# Mutations in a minibinder against an AlpA family transcriptional regulator

Target, an AlpA family transcriptional regulator: MPKPSLPASAPHPTPASDDPLLTAREGAAEVRLSLPAFWRGVRDGRFPAPVYPAARAPRWVRSELRAAVMRTRMLPTEAVAARRAKKQHRVTHEMSA

Starting minibinder: FDAFMDANEGNEDLDLDLLDKFYNSRYMYEHYKAALEAGDEAAGVTPDDLEELYQEMIDAFNALISQ

This is the structural model for those sequences.
């Protein structure tokens, strides 16, 4: 029985492009973060650096943002432990001026 | 900057275009500054470019606090 084109995963041409470039607002919405949290991730290297098709016009490749999010997949207990370790390291470093 | 941004985290009244301009200007400024300090002439960054980005960052911040 042939599968009709209704499967969303089928490689059907999109009306725009196969991997659109996103603005910061679109990228933040794609990964379900606030704009400040998205830029924090970019600054920290959790998300890829933007490309600049024009001066002052940062864009992100949608597939690269999604891949970066998927790399953060972890159990909630692991996420808490990682954040706790970062917090303790930062506090110790700042106090050792 | 950071204190104001932390205090207004989640404040939906802030102009999103100004927020985006601020964060992009800061991001570019930090990278351009690092390239100049490293002596990376291949990047093509000048001190004038760095000063321009700093002023854009300050202008966006001042506009945000004036809302």
């Amino acid at each position: 029985m042939p599968k009709p084109s209704l499967p969303a995963s089928a490689p059907h041409p999109t009306p725009a492009s196969d991997d659109p470039l996103l603005t910061a607002r679109e990228g933040a919405a794609e990964v379900r973060l606030s704009l400040p949290a998205f830029w924090r991730g970019v600054r920290d290297g959790r998300f890829p650096a933007p490309v600049y098709p024009a001066a002052r016009a940062p864009r992100w490749v949608r597939s690269e943002l999604r891949a970066a999010v998927m790399r953060t997949r972890m159990l909630p207990t692991e996420a808490v432990a990682a954040r706790r370790a970062k917090k303790q390291h930062r506090v110790t470093h700042e106090m050792s001026a | 900057f950071d204190a104001f941004m932390d205090a207004n985290e989640g404040n939906e009244d802030l102009d999103l275009d100004l927020l985006d301009k601020f964060y992009n200007s800061r991001y570019m400024y930090e990278h351009y500054k690092a390239a100049l300090e490293a002596g990376d002439e291949a990047a093509g960054v000048t001190p004038d470019d760095l000063e321009e980005l700093y002023q854009e960052m300050i202008d966006a911040f001042n506009a945000l606090i004036s809302q």

All structures and effects described here are computed, and none rests on a binding measurement.

## D20→P, N24→E and E56→W

Mutating the binder with D20→P, N24→E and E56→W is predicted to diminish binding sharply. In the parent sequence, D20 and N24 of helix 2 hydrogen-bond to target W39 and Y52, respectively, and E56 of helix 3 pairs with target R56. The mutant cannot be placed reliably, but a helix-distorting proline and a lost salt bridge are plausible causes.

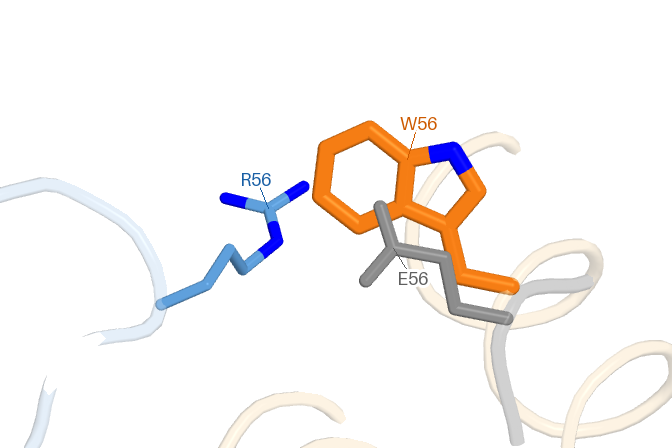
E56→W beside target R56, with the mutant overlaid on the parent pose (old side chain gray, new orange, target residues blue). These views use one predicted model apiece and draw its polar contacts as dashes; the description keeps to bonds found in a majority of the models.

## E12→P and M28→R

The E12→P, M28→R mutant is predicted to diminish binding. Binder E12 is a loop residue without a lasting target contact, whereas M28 in helix 2 rests against target Y52 and R56. The mutant's binding geometry is uncertain, although an arginine here might repel target R56.

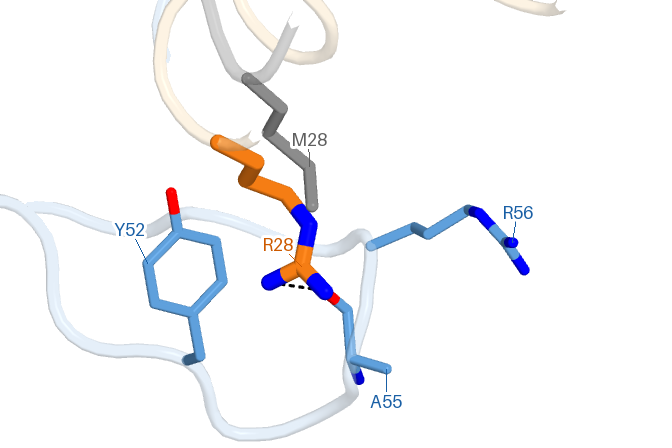
M28→R with target Y52, A55 and R56.

## R26→Q and Y27→I

Together, R26→Q and Y27→I in helix 2 are predicted to diminish binding. Glutamine removes a positive charge near target R43, while isoleucine replaces a ring that lies against target W39, V42 and P50. A smaller, branched side chain may cover that nonpolar patch poorly, but no dependable model of the complex shows this.

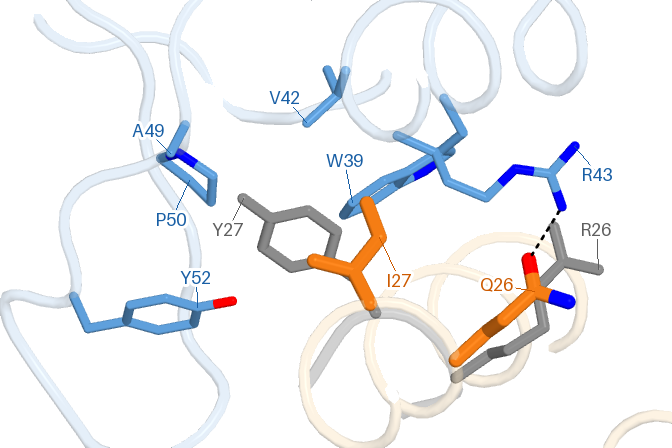
Y27→I and R26→Q with target W39, V42, R43, A49, P50 and Y52.

## D13→A and Y23→F

Predicted binding is essentially unchanged by D13→A and Y23→F. Binder loop position 13 makes no persistent contact in either form. In helix 2, F23 meets target P36 and W39 as tyrosine does, suggesting that the hydroxyl is dispensable. The starting design remains the parent sequence.

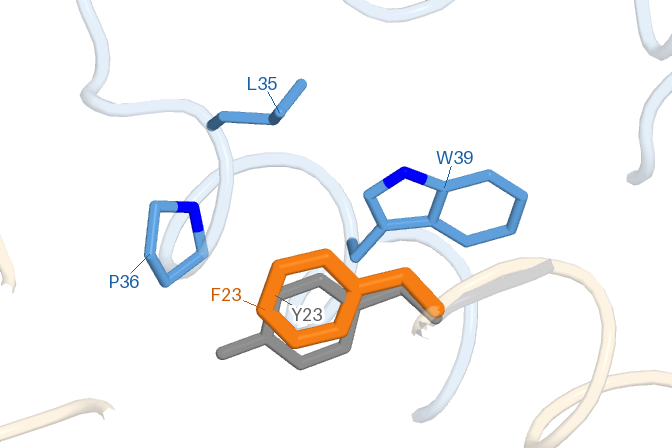
Y23→F with target L35, P36 and W39.

## F1→P and R26→Q

Combining F1→P with R26→Q is predicted to boost binding greatly. Binder position 1 stays clear of the target, but Q26 replaces a like-charge encounter with a hydrogen bond to target R43. Binder D6 also gains a salt bridge to target R40. Relief of repulsion is a likely explanation, though the mutations are not separated, and the earlier loss with R26→Q now points toward Y27→I. This mutant becomes the parent sequence.

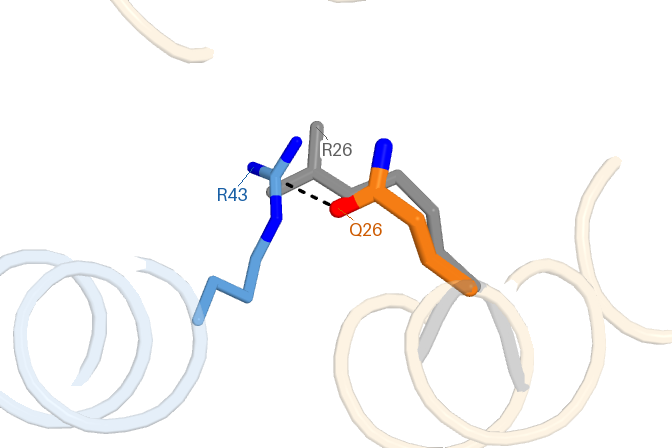
R26→Q beside target R43.

## E30→D and L53→N

With E30→D and L53→N, the mutant is predicted to diminish binding. The shorter aspartate in helix 2 only grazes target R43, where glutamate forms a salt bridge. In helix 3, N53 trades leucine's packing against target R56 for a hydrogen bond. Lost reach, lost nonpolar contact or both may be responsible.

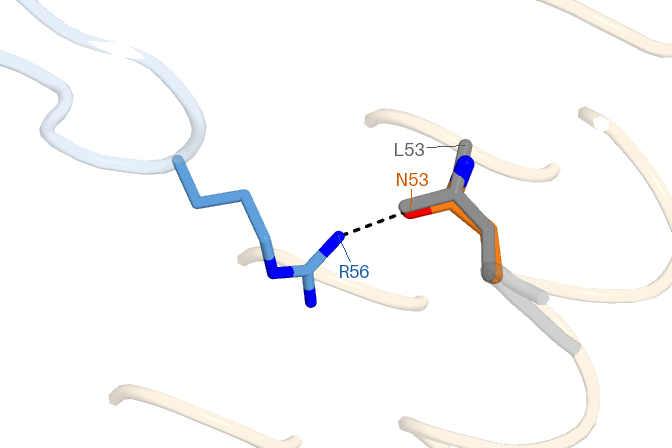
L53→N beside target R56.

## E9→P, D20→T and E52→I

The mutations E9→P, D20→T and E52→I are predicted to diminish binding. Proline removes the binder loop's contact with target P36 and its salt bridge to R40, and the bridge from binder D6 also disappears. T20 loses the hydrogen bond to target W39, and I52 in helix 3 cannot pair with target R56. Removing acids probably suits this arginine-rich surface poorly.

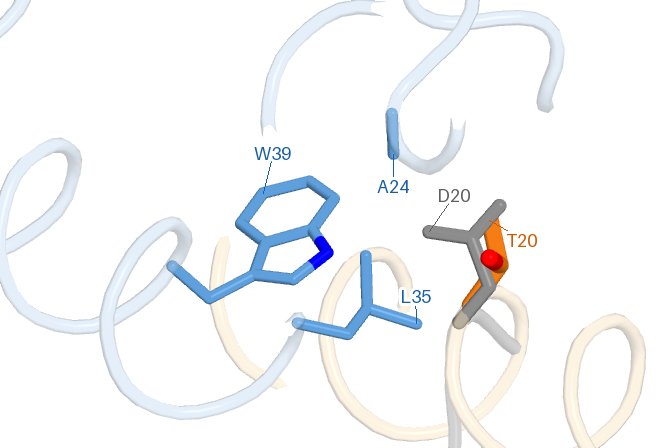
D20→T with target A24, L35 and W39.

## N24→Q, E30→L and H31→Q

In helix 2, N24→Q, E30→L and H31→Q are jointly predicted to diminish binding. The longer Q24 still lies against target W39 and P58 but misses the hydrogen bond to Y52. L30 gives up the salt bridge to target R43, and position 31 remains unengaged. Binder D20 gains contact with target L35, while binder L53 leaves target R56. The lost polar bonds offer a likely explanation.

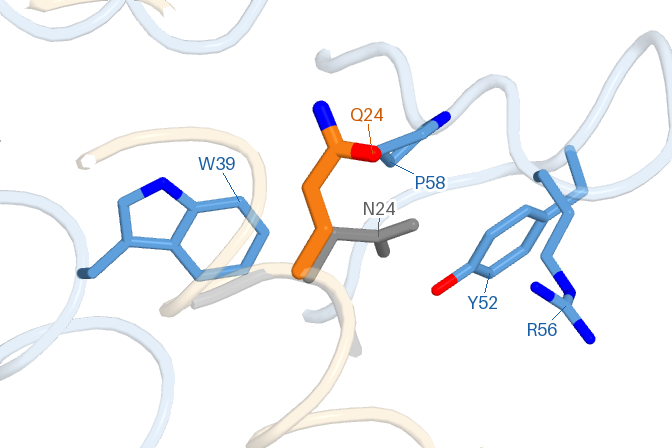
N24→Q with target W39, Y52, R56 and P58.

## Y23→F and L53→F

Pairing Y23→F with L53→F is predicted to diminish binding severely. Both rings keep their predecessors' partners, target P36 and W39 for F23 and target R56 for F53. However, binder M28 loses contact with target R56, and binder E9 with target P36. Since Y23→F is tolerated alongside D13→A, the bulkier F53 is the likelier cause, perhaps by disturbing the fit around the arginine.

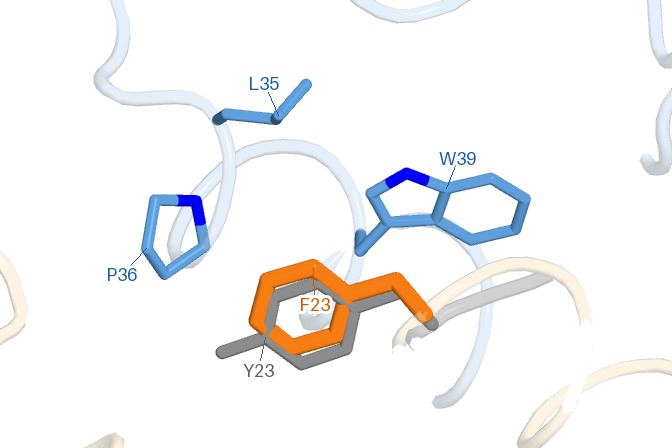
Y23→F with target L35, P36 and W39.

## L19→Q and Y23→F

L19→Q with Y23→F leaves predicted binding about level. In helix 2, Q19 only brushes target L35 and P36, while F23 adds L35 to its contacts. Binder D2 and D20 gain salt bridges to target R43 and R25, respectively, and binder E9 hydrogen-bonds to target S34. These gains may be offset as D20 releases target W39. The parent sequence is retained.

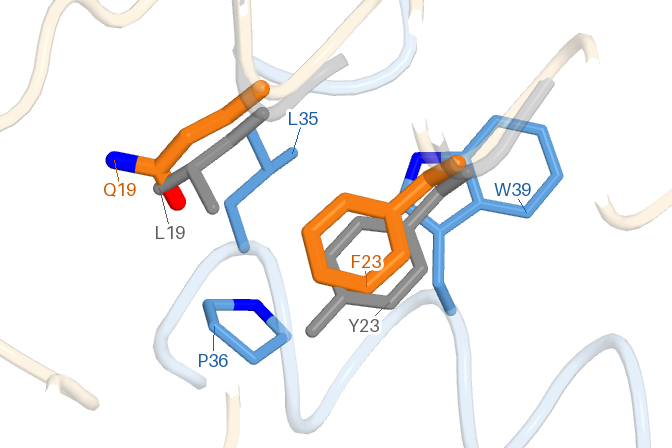
Y23→F and L19→Q with target L35, P36 and W39.

## L19→T, D20→T and Y23→F

The L19→T, D20→T, Y23→F mutant is predicted to diminish binding. T19 sits more firmly against target L35 and F23 keeps its partners, but T20 only skims target A24 and W39, and binder E9 leaves target P36. The previous mutant loses the W39 hydrogen bond without penalty, so the missing charge at position 20 may matter more, although T19 could also contribute.

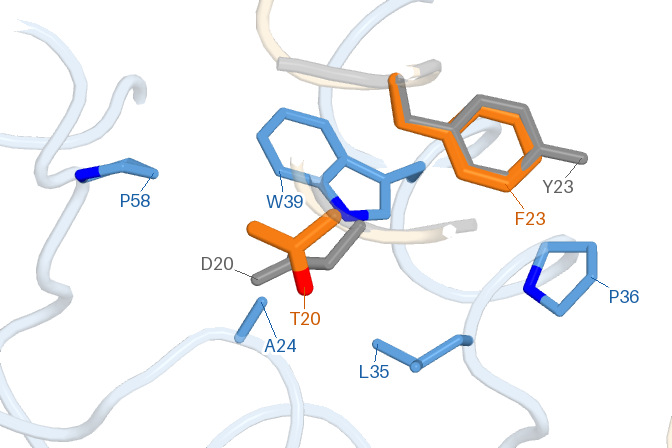
Y23→F and D20→T with target A24, L35, P36, W39 and P58.

## M28→A and E52→R

M28→A and E52→R are predicted to diminish binding substantially. Alanine gives up most of methionine's contact with target Y52 and R56, and R52 reverses the charge of a salt-bridge partner of that arginine. Binder N24 loses target W39 and Y52, and binder D20 loses its hydrogen bond. New hydrogen bonds from binder N24 and S25 to target R56 apparently fail to compensate.

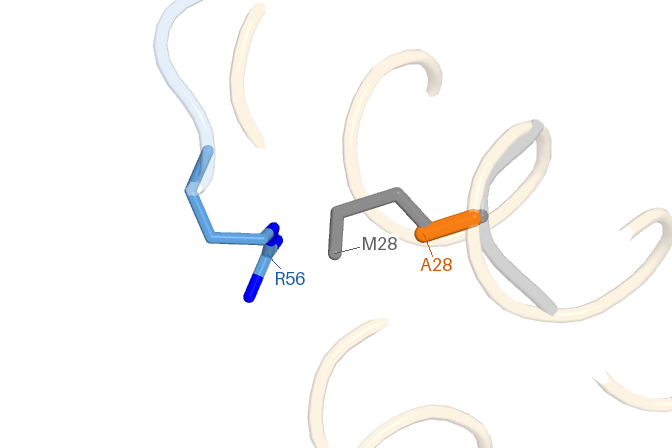
M28→A beside target R56, with the parent binder overlaid on the mutant pose.

## D13→K, L16→D and D20→T

Introducing D13→K, L16→D and D20→T is predicted to diminish binding. K13 stays away from the target, while D16 in helix 2 keeps leucine's contact with target R25 and adds a salt bridge. T20 exchanges the hydrogen bond to target W39 for contact with P58, and binder E9 switches from target R40 to S34. D20→T again accompanies a loss, but these mixed changes identify no single cause.

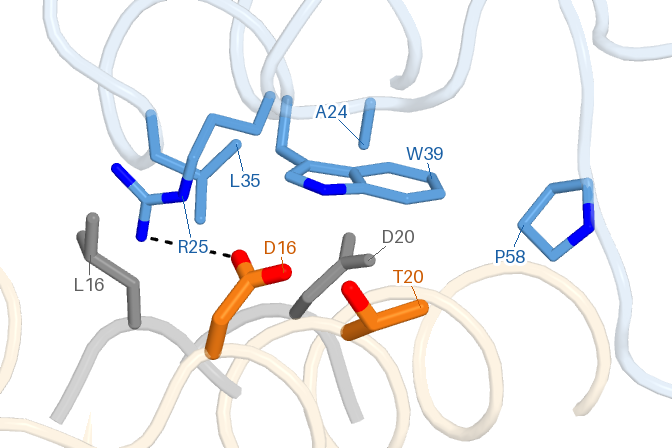
L16→D and D20→T with target A24, R25, L35, W39 and P58.

## E9→V, L19→R and L53→A

The combination of E9→V, L19→R and L53→A is predicted to diminish binding strongly. It removes the binder acid paired with target R40, adds a positive charge near target L35 and truncates the leucine against target R56. Each could be unfavorable on this basic surface, but the mutant's placement is too uncertain to assign new contacts.

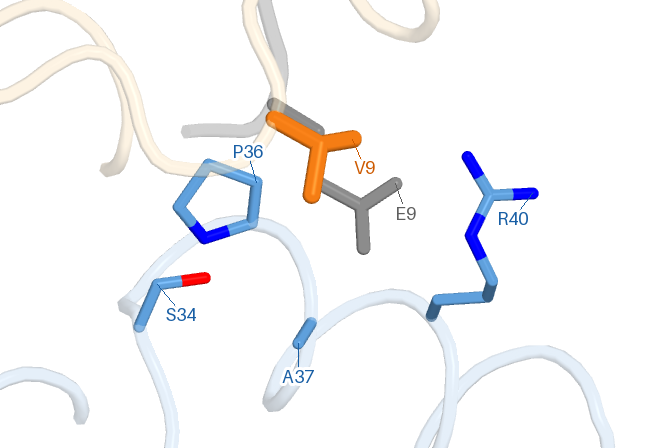
E9→V with target S34, P36, A37 and R40, the mutant overlaid on the parent pose.

## E9→D, L53→A and E56→Y

A mutant carrying E9→D, L53→A and E56→Y is predicted to diminish binding. D9 keeps the charge but scarcely reaches target P36 and R40, and binder D6 also loses its bridge to R40. A53 makes only slight contact with target R56, while Y56 leans against it without a salt bridge. Weaker engagement of both arginines probably underlies the loss.

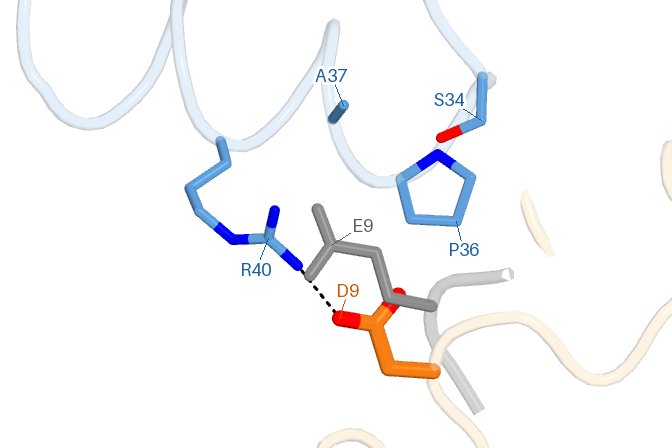
E9→D with target S34, P36, A37 and R40.

## D17→Q and E56→Q

Replacing acids with amides through D17→Q and E56→Q is predicted to diminish binding markedly. In helix 2, Q17 no longer engages target R25. Q56 touches and hydrogen-bonds to target R56, but the salt bridge is gone. Polarity alone appears insufficient at one or both sites.

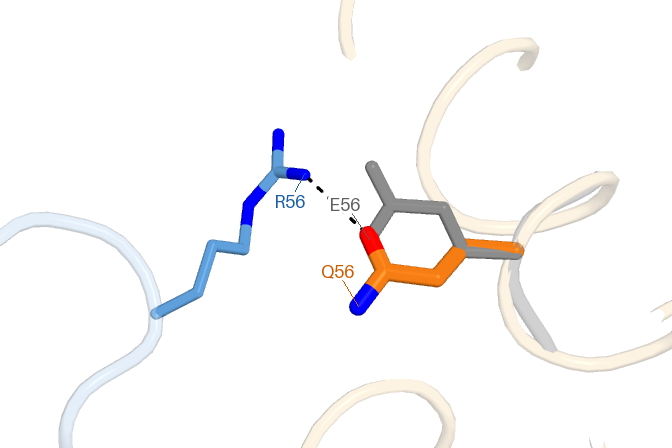
E56→Q beside target R56.

## E9→V and N24→V

E9→V plus N24→V is predicted to diminish binding by a wide margin. V9 loses the salt bridge to target R40 and only grazes S34 and P36. V24 contacts target W39, R56 and P58 but cannot hydrogen-bond to Y52. Binder D20 and L53 also release target W39 and R56, respectively. Nonpolar contact seems a poor substitute for the lost polar bonds.

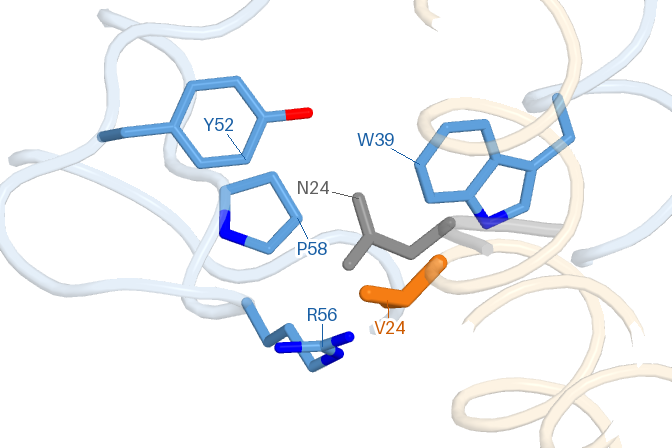
N24→V with target W39, Y52, R56 and P58.

## L16→D, N24→Q and Q26→R

Together, L16→D, N24→Q and Q26→R are predicted to diminish binding steeply. D16 trades packing for a salt bridge with target R25, but Q24 again misses target Y52, and R26 restores the positive charge beside target R43. Binder L53 also leaves target R56. The result is consistent with repulsion at position 26, without isolating it.

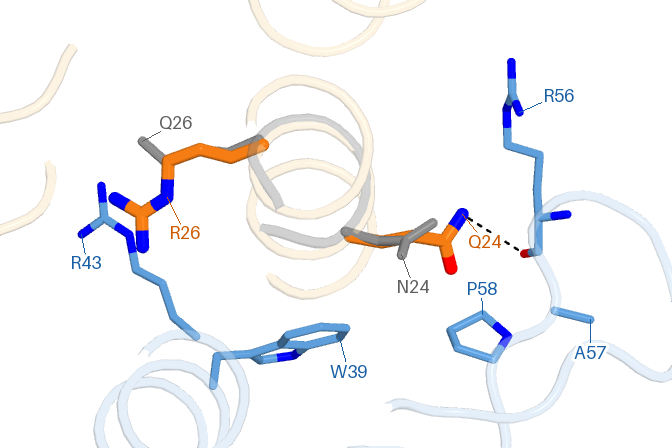
N24→Q and Q26→R with target W39, R43, R56, A57 and P58, the parent binder overlaid on the mutant pose.

## M5→F, L19→Q and Y23→F

The M5→F, L19→Q, Y23→F mutant is predicted to boost binding. In helix 1, F5 rests against target P36, which methionine does not steadily reach. Q19 remains peripheral, and F23 keeps target P36 and W39. Binder D2 gains target R43, binder E9 moves from target P36 and R40 to S34, and binder D20 moves from target W39 to R25. Because L19→Q with Y23→F is neutral on the same parent sequence, the gain is attributable to M5→F, plausibly through its ring covering the proline. These mutations are kept.

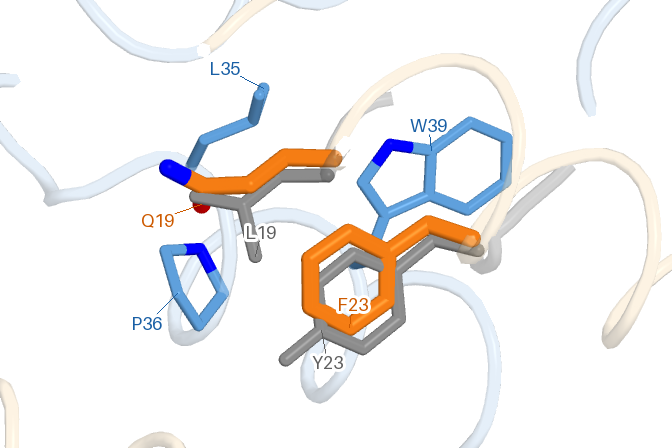
Y23→F and L19→Q with target L35, P36 and W39.

## Best design and target preferences

The best design carries F1→P, M5→F, L19→Q, Y23→F and R26→Q. It has a confidently modelled interface and is predicted to bind far better than the starting design.

Final sequence: PDAFFDANEGNEDLDLDLQDKFFNSQYMYEHYKAALEAGDEAAGVTPDDLEELYQEMIDAFNALISQ

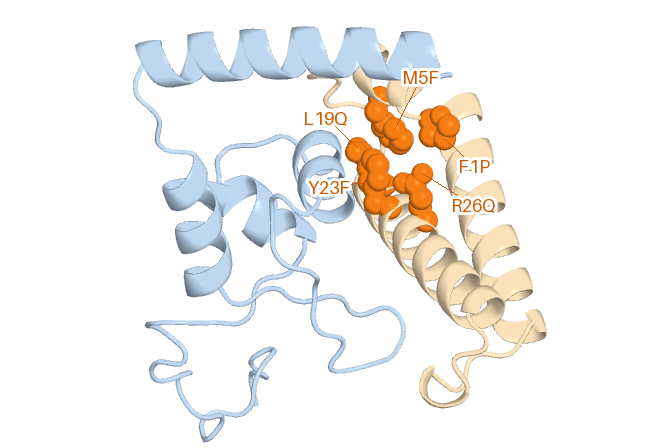
The whole final complex, with the target pale blue, the binder pale orange and side chains that differ from the start as orange spheres.

The predictions favor an acidic binder face that meets the target's arginines. Binder D17 and D20 pair with target R25, D2 and D6 with target R40, D2 and E30 with target R43, and E52 and E56 with target R56. Beside target R43, a neutral glutamine at binder position 26 is preferred to arginine.

The nonpolar surface formed by target P36, W39, V42 and P50 favors aromatic rings: binder F5, phenylalanine or tyrosine at 23, and Y27. Binder M28 and L53 supply medium-sized nonpolar side chains around target R56. Binder N24 appears to have the length and polarity needed to bond to target Y52 while touching W39 and P58.

The predictions disfavor positive charges near the target's arginines, neutralizing the interface acids, shortening binder E9 or E30, and replacing N24, M28 or L53 with the side chains tried here. Because every mutant combines mutations, most of these single-position preferences remain inferences.